# Shaping a minibinder against a DUF503 protein

The surface covered by this binder was mostly a sheet of β-strands, with hydrophobic side chains in the middle and polar loops and charged residues around the rim. It belonged to a DUF503 domain-containing protein from Zooshikella, and the sequence used may represent just one domain.

Target sequence: MHIRLIIFSLQLPGCRSLKEKRQRMAGFKDKFGRLSNVAVTESDYHNSHDLAEWNAVIISKDKQTIERITSQIESGLTSMDVVITEVKSEWI

The starting minibinder, 86 residues long: MRFERVLSNYSGDQARKIAILFARAVLKMAKALGLDVKFNGVDFSDIDVDDFDDDNEDDQDFLEDIFYNFISPDEALDLIEKKLNQ

A model of the two together, with the target as the first chain:
Amino acid sequence: MHIRLIIFSLQLPGCRSLKEKRQRMAGFKDKFGRLSNVAVTESDYHNSHDLAEWNAVIISKDKQTIERITSQIESGLTSMDVVITEVKSEWI
Amino acid sequence: MRFERVLSNYSGDQARKIAILFARAVLKMAKALGLDVKFNGVDFSDIDVDDFDDDNEDDQDFLEDIFYNFISPDEALDLIEKKLNQ
Repeated sequence: MHIRLIIFSLQLPGCRSLKEKRQRMAGFKDKFGRLSNVAVTESDYHNSHDLAEWNAVIISKDKQTIERITSQIESGLTSMDVVITEVKSEWI
Repeated sequence: MRFERVLSNYSGDQARKIAILFARAVLKMAKALGLDVKFNGVDFSDIDVDDFDDDNEDDQDFLEDIFYNFISPDEALDLIEKKLNQ
């Protein structure tokens, strides 16, 4: 059984309010946080309109499944006009 | 044990949020697989962690207590792996 912790450091270009940030990021939690093997949470920058930090935990028997989901999350963030400034990951 | 090694790399507030996220992930997967989730005599099988509010401190305190005081994350992972191999 494999577990991965991922910390995403994010920037939201052109985002000017916390309301707009929450609207942009609402699809992220709904899309990825509903997967039975994925949990996500906002971990920092709650009061910033143009910065965010999100943590993800992914559990699978197969490391390739975890890598695929990681790539899907990164692609999903890019499609939401969110810039990934740093990705830190650890295997458990 | 393995979770504790990873948590030692983070500060107190970050470590708490990560521990909560570990507890959420493990319980969520165990429930999705229909596992009878009991740790230290407490039955967690009726808990839907997807309904927990990240901004609710009582929910976060409960998940933190599960991680540190009631759940063995390694035992929970072993149950999940056993179920997936059936």

All structures and binding effects described here were computed, and only experiments could confirm them. Each candidate made one or more swaps in the baseline, the best design up to that point, and replaced it only if predicted to bind better.

## The second helix across the sheet

The first candidate combined R2K, F3M, F22E and I80L and was predicted to bind worse. The binder's F22 had rested against target L5, V57 and I92, whereas glutamate reached only target I3. Binder position 3 lost target I3, and position 80 slipped away from target M1. A charge on a hydrophobic patch was a likely culprit, though the swaps were not tested separately.

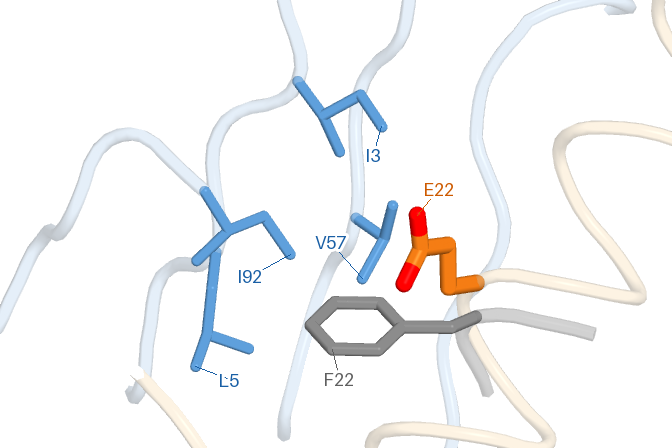
F22E near target I3, L5, V57 and I92, with the old side chain gray, the new one orange and target residues blue. These views use one predicted model apiece and draw its polar contacts as dashes; only those that persist from model to model count as bonds in the text.

With L21Y alone, predicted binding became far worse. This second-helix leucine had nestled against target A39, V40, T41, N55, A56 and V57. Tyrosine kept target T41, reached S43 and hydrogen-bonded to N55, but abandoned the rest, suggesting that its ring was too large for the site.

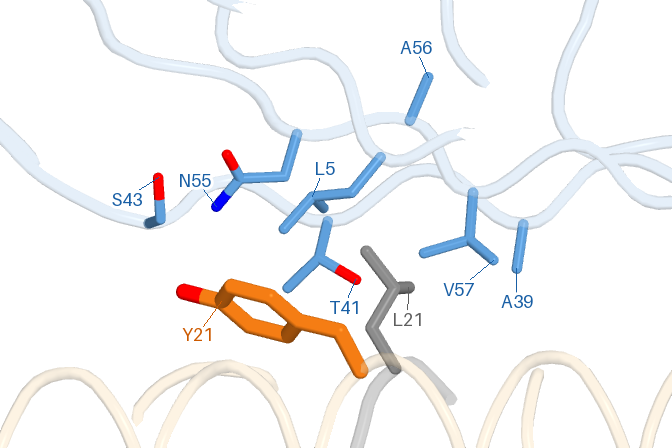
L21Y among target A39, T41, S43, N55, A56 and V57.

Together, L21H, F22Q, R24N and L84Q were predicted to be severely damaging. The binder could not be placed reliably, so its new contacts were unknown. Making both L21 and F22 polar plausibly stripped the helix of its hydrophobic hold on the sheet.

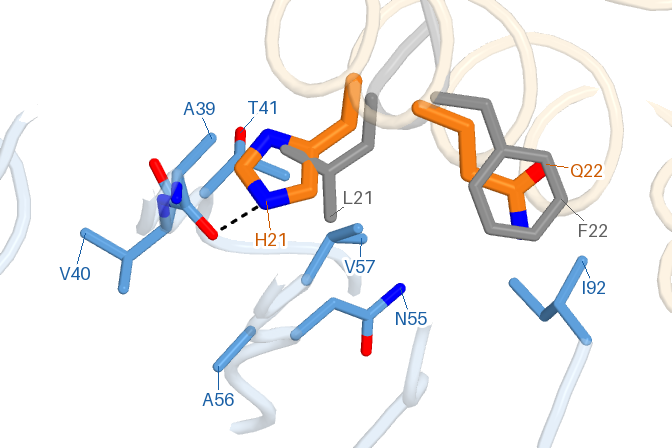
L21H and F22Q with target A39, V40, T41, N55, A56, V57 and I92.

V26L, farther along the same helix, was predicted to be helpful and entered the baseline. Both side chains only grazed target I59, and binder L77 lost its contact with that residue, so the contacts did not explain the gain.

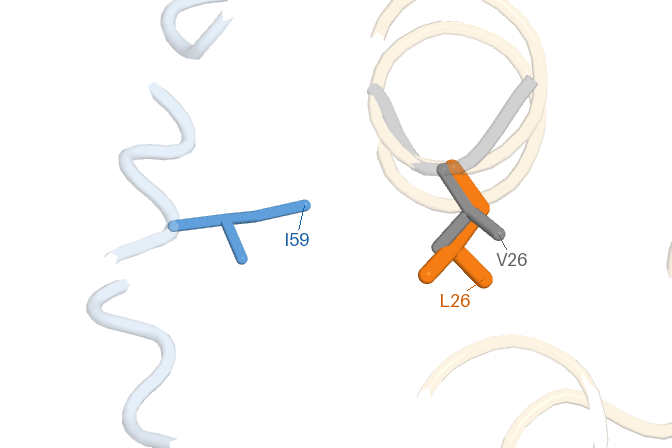
V26L beside target I59.

## Around the target's chain ends

Pairing Q14T with L84M was predicted to be harmless but no improvement, and neither was kept. Binder position 14 had no stable partner either way. In the fourth helix, methionine preserved leucine's contact with target M1 and added target K61, to no evident benefit.

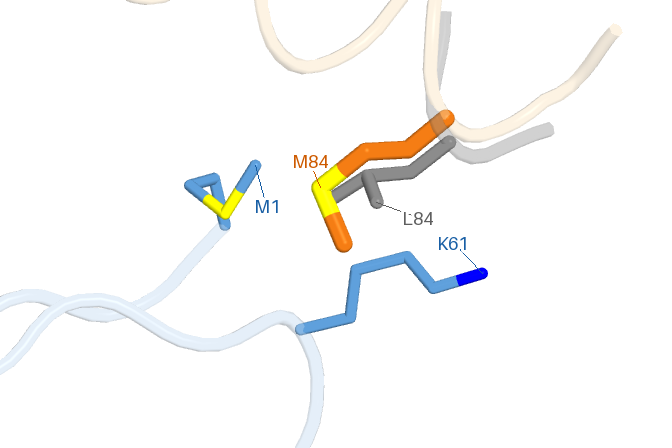
L84M with target M1 and K61.

The I80V candidate was predicted to bind worse. This fourth-helix isoleucine had leaned on target M1, which valine, one carbon smaller, scarcely reached. Elsewhere, binder Y10 lost its hydrogen bond to target E90 and binder M29 left target I59, so the cost may have been spread across the interface.

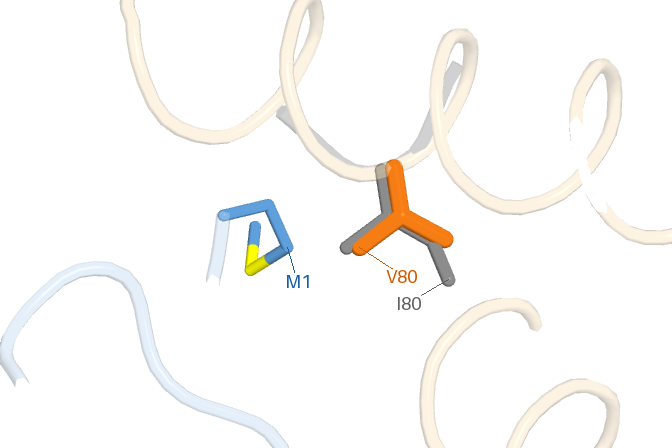
I80V beside target M1.

R5I, in the first helix, was predicted to be very harmful. Arginine had donated a hydrogen bond to the backbone of target W91, something an isoleucine side chain cannot do. That loss may have mattered, but the candidate had no dependable bound arrangement to inspect.

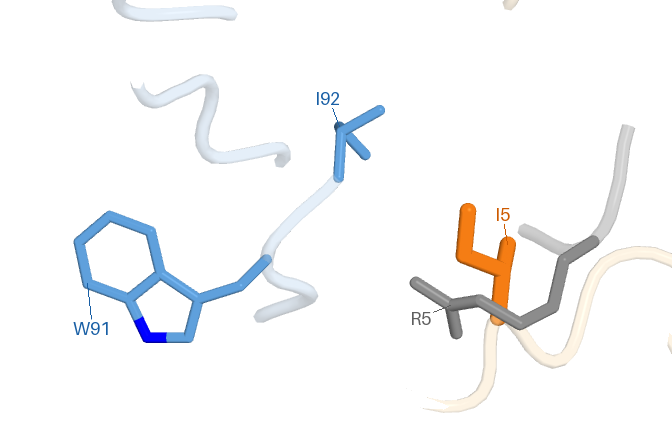
R5I laid onto the earlier design's pose, near target W91 and I92.

## The sheet and its polar rim

D54L, in a binder loop, was predicted to be tolerated, leaving the baseline unchanged. Aspartate had formed a salt bridge with target K29 and a hydrogen bond with target T41. Leucine simply lay against that threonine, while binder D55 gained a hydrogen bond to target H46, perhaps compensating.

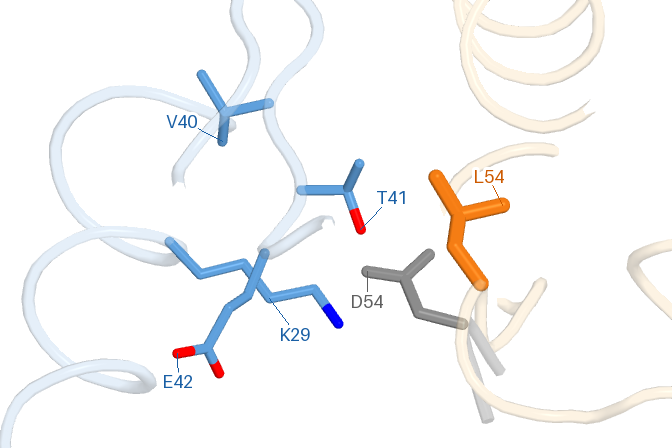
D54L with target K29, V40, T41 and E42.

A candidate carrying L21M and K28M was predicted to bind far worse. Binder M21 no longer touched target A39 or V40. Binder K28, also in the second helix, had hydrogen-bonded to the backbone of target G33, L35 and V38, which methionine merely brushed. Lysine's ammonium group suits a cluster of backbone carbonyls, although either swap could have caused the drop.

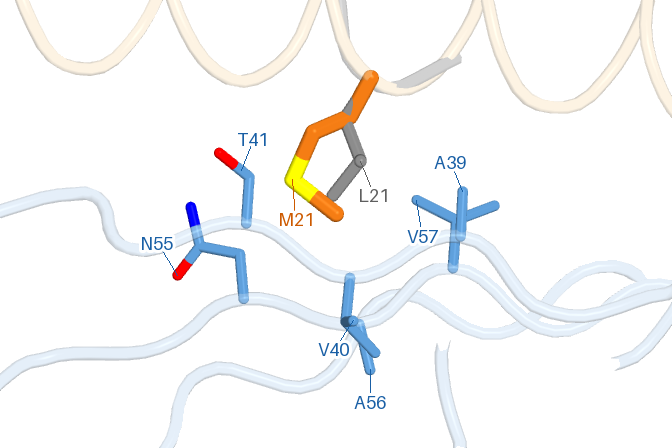
L21M against target A39, V40, T41, N55, A56 and V57.

R2Q with K28Y was predicted to be highly damaging. Glutamine largely let go of target I92, and tyrosine touched target S36 without making lysine's backbone hydrogen bonds. Both replacements of binder K28 thus pointed to the value of those bonds, though neither came alone.

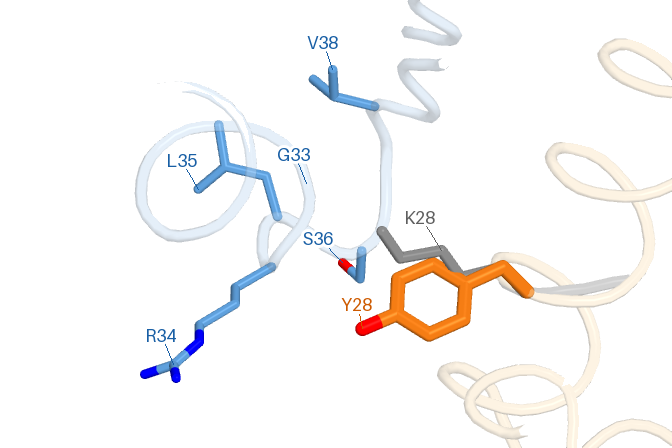
K28Y beside target G33, R34, L35, S36 and V38.

## The flanks of the sheet

V6F left predicted binding about the same and was not retained. From the first helix, phenylalanine kept valine's contacts with target E90 and I92 and added target L5. Possibly offsetting this, binder F3 lost target I92, and binder Y10 lost both target I7 and its hydrogen bond to target E90.

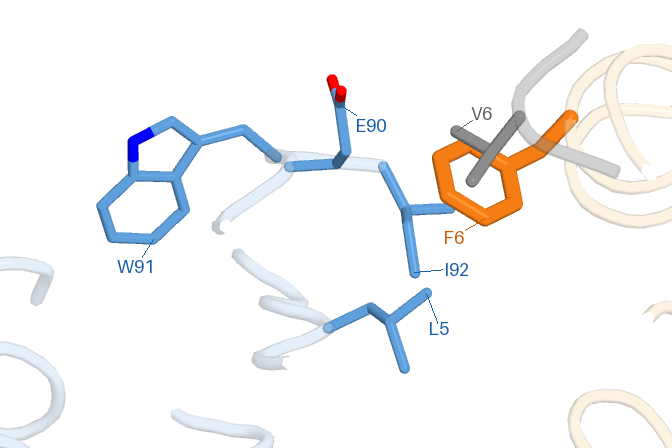
V6F with target L5, E90, W91 and I92.

The combination of V6T, R24L, K31Q and L84A was predicted to be advantageous, and all four joined the baseline. Binder R24 had hydrogen-bonded to the backbone of target V40 but held its positive charge near target K29. Leucine removed that repulsion and settled against target A39, while binder F52 and D54 gained hydrogen bonds to target K29 and E42, respectively.

Among the other swaps, binder T6 kept target I92 but lost E90, binder A84 traded target M1 for a backbone hydrogen bond to target K61, and position 31 stayed uninvolved. Charge relief was an attractive explanation, but no swap could be credited individually.

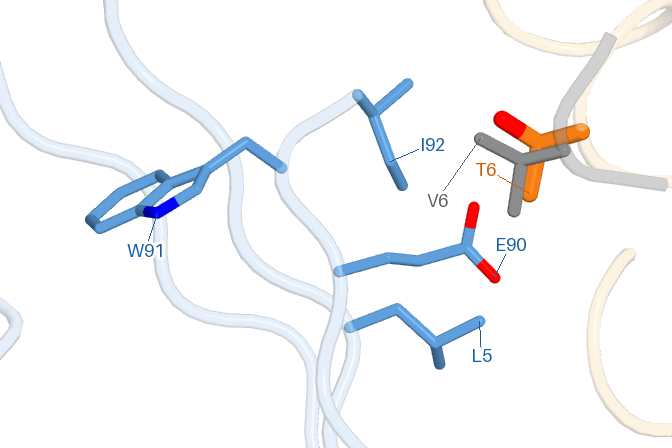
V6T with target L5, E90, W91 and I92.

E81R was predicted to be harmful. The fourth-helix glutamate had lain against target M1 and hydrogen-bonded to its backbone, while arginine hardly met it. A carboxylate probably suited the target's amino terminus better than a positive group, and a new contact between binder A25 and target I59 did not make up the difference.

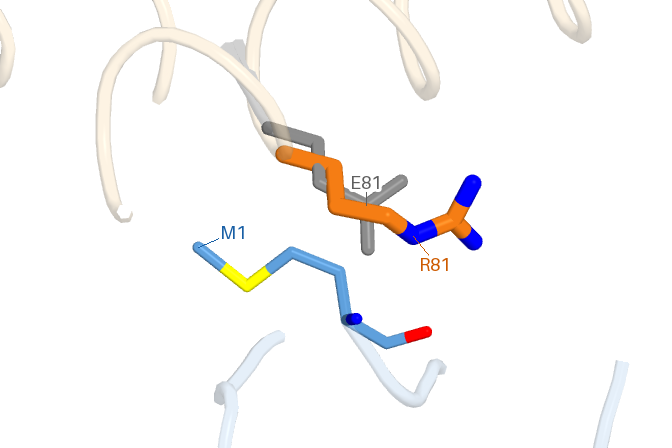
E81R beside target M1.

Predicted binding was much worse with F3G, N9T, K17R and I80T, and no trustworthy placement emerged. Beforehand, binder F3 had covered target I3 and binder K17 had hydrogen-bonded to the backbone of target S43, while the other two positions made only glancing contact. Glycine removes a side chain and tends to loosen helices, but the cause remained uncertain.

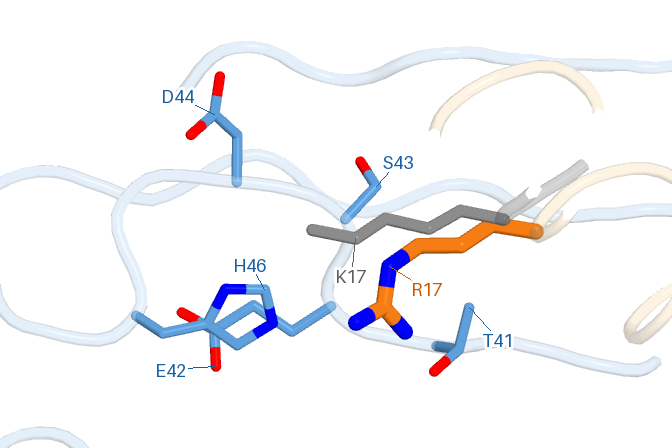
K17R near target T41, E42, S43, D44 and H46.

## The binder's loops and the central site

The loop swap N40A was predicted to be harmless, with no gain to carry forward. Neither side chain engaged the target steadily. Binder D55 ceased to sit near the like charge of target E42, apparently without consequence.

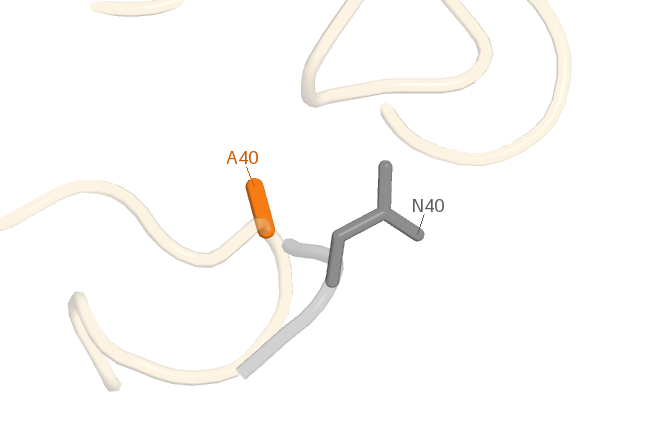
N40A, with the old binder laid onto the new pose and no target residue close enough to draw.

With L21I and D46E, the design was predicted to bind better, and both swaps were kept. Isoleucine touched the same target residues as leucine, loop position 46 had no lasting contact, and binder D54 drew against target E42. Isoleucine's different branching may have fitted the sheet more snugly, though the contacts could not establish that.

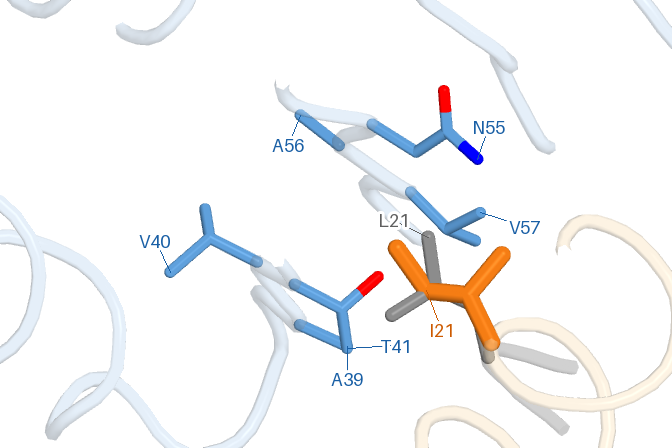
L21I against target A39, V40, T41, N55, A56 and V57.

I21L together with E81T was predicted to be damaging. The restored leucine had the same partners as isoleucine. Threonine still touched target M1, but the hydrogen bonds to that residue's backbone from binder positions 81 and 2 disappeared. The result fitted a preference for binder I21, E81 or both.

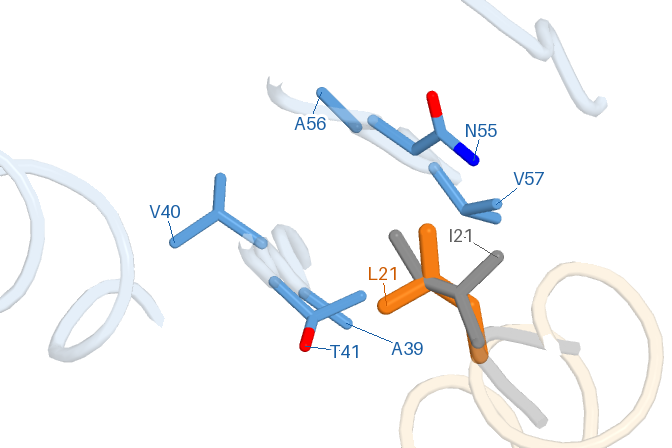
I21L against target A39, V40, T41, N55, A56 and V57.

N9R plus D55N was predicted to be tolerated, and the baseline stood. Binder position 9 went from skimming target E90 to forming a salt bridge with it. Binder position 55 exchanged its salt bridge with target R22 for a hydrogen bond and left target H46, so gain and loss may have cancelled.

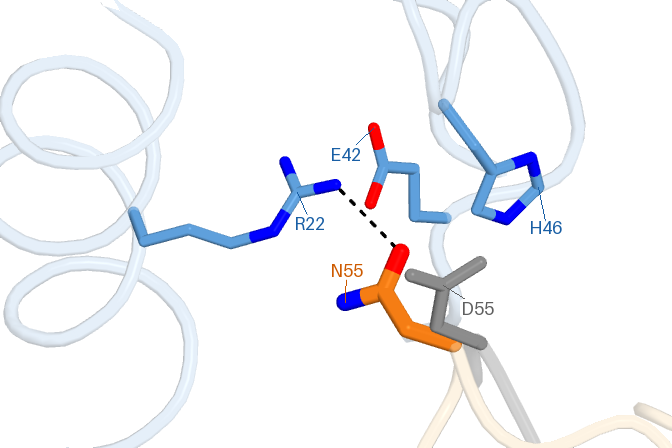
D55N with target R22, E42 and H46.

## The interface as a whole

The best design carried V6T, L21I, R24L, V26L, K31Q, D46E and L84A, and was predicted to bind far better than the start, with a confidently modelled interface.

Final sequence: MRFERTLSNYSGDQARKIAIIFALALLKMAQALGLDVKFNGVDFSEIDVDDFDDDNEDDQDFLEDIFYNFISPDEALDLIEKKANQ

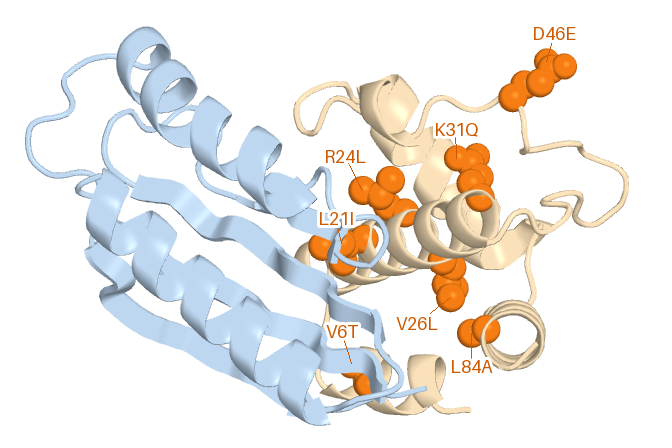
The final complex, with the target pale blue, the binder pale orange and side chains that differ from the start as orange spheres.

The predictions favored a hydrophobic center on the binder's second helix: a branched aliphatic residue at 21, probably best as isoleucine, with phenylalanine at 22 and leucine at 26. Around it, they favored side chains that could hydrogen-bond to the target's backbone, notably lysine at 28 and glutamate at 81. Arginine at 5 and isoleucine at 80 also looked worth keeping, although neither was a firm contact in the final model. An uncharged residue at 24 appeared to suit the neighborhood of target K29.

Binder positions 6, 40, 54 and 84 allowed more freedom. The predictions argued against tyrosine at 21 and arginine at 81 and, less directly because those swaps came in groups, against polar residues at 22 or giving up the lysine at 28.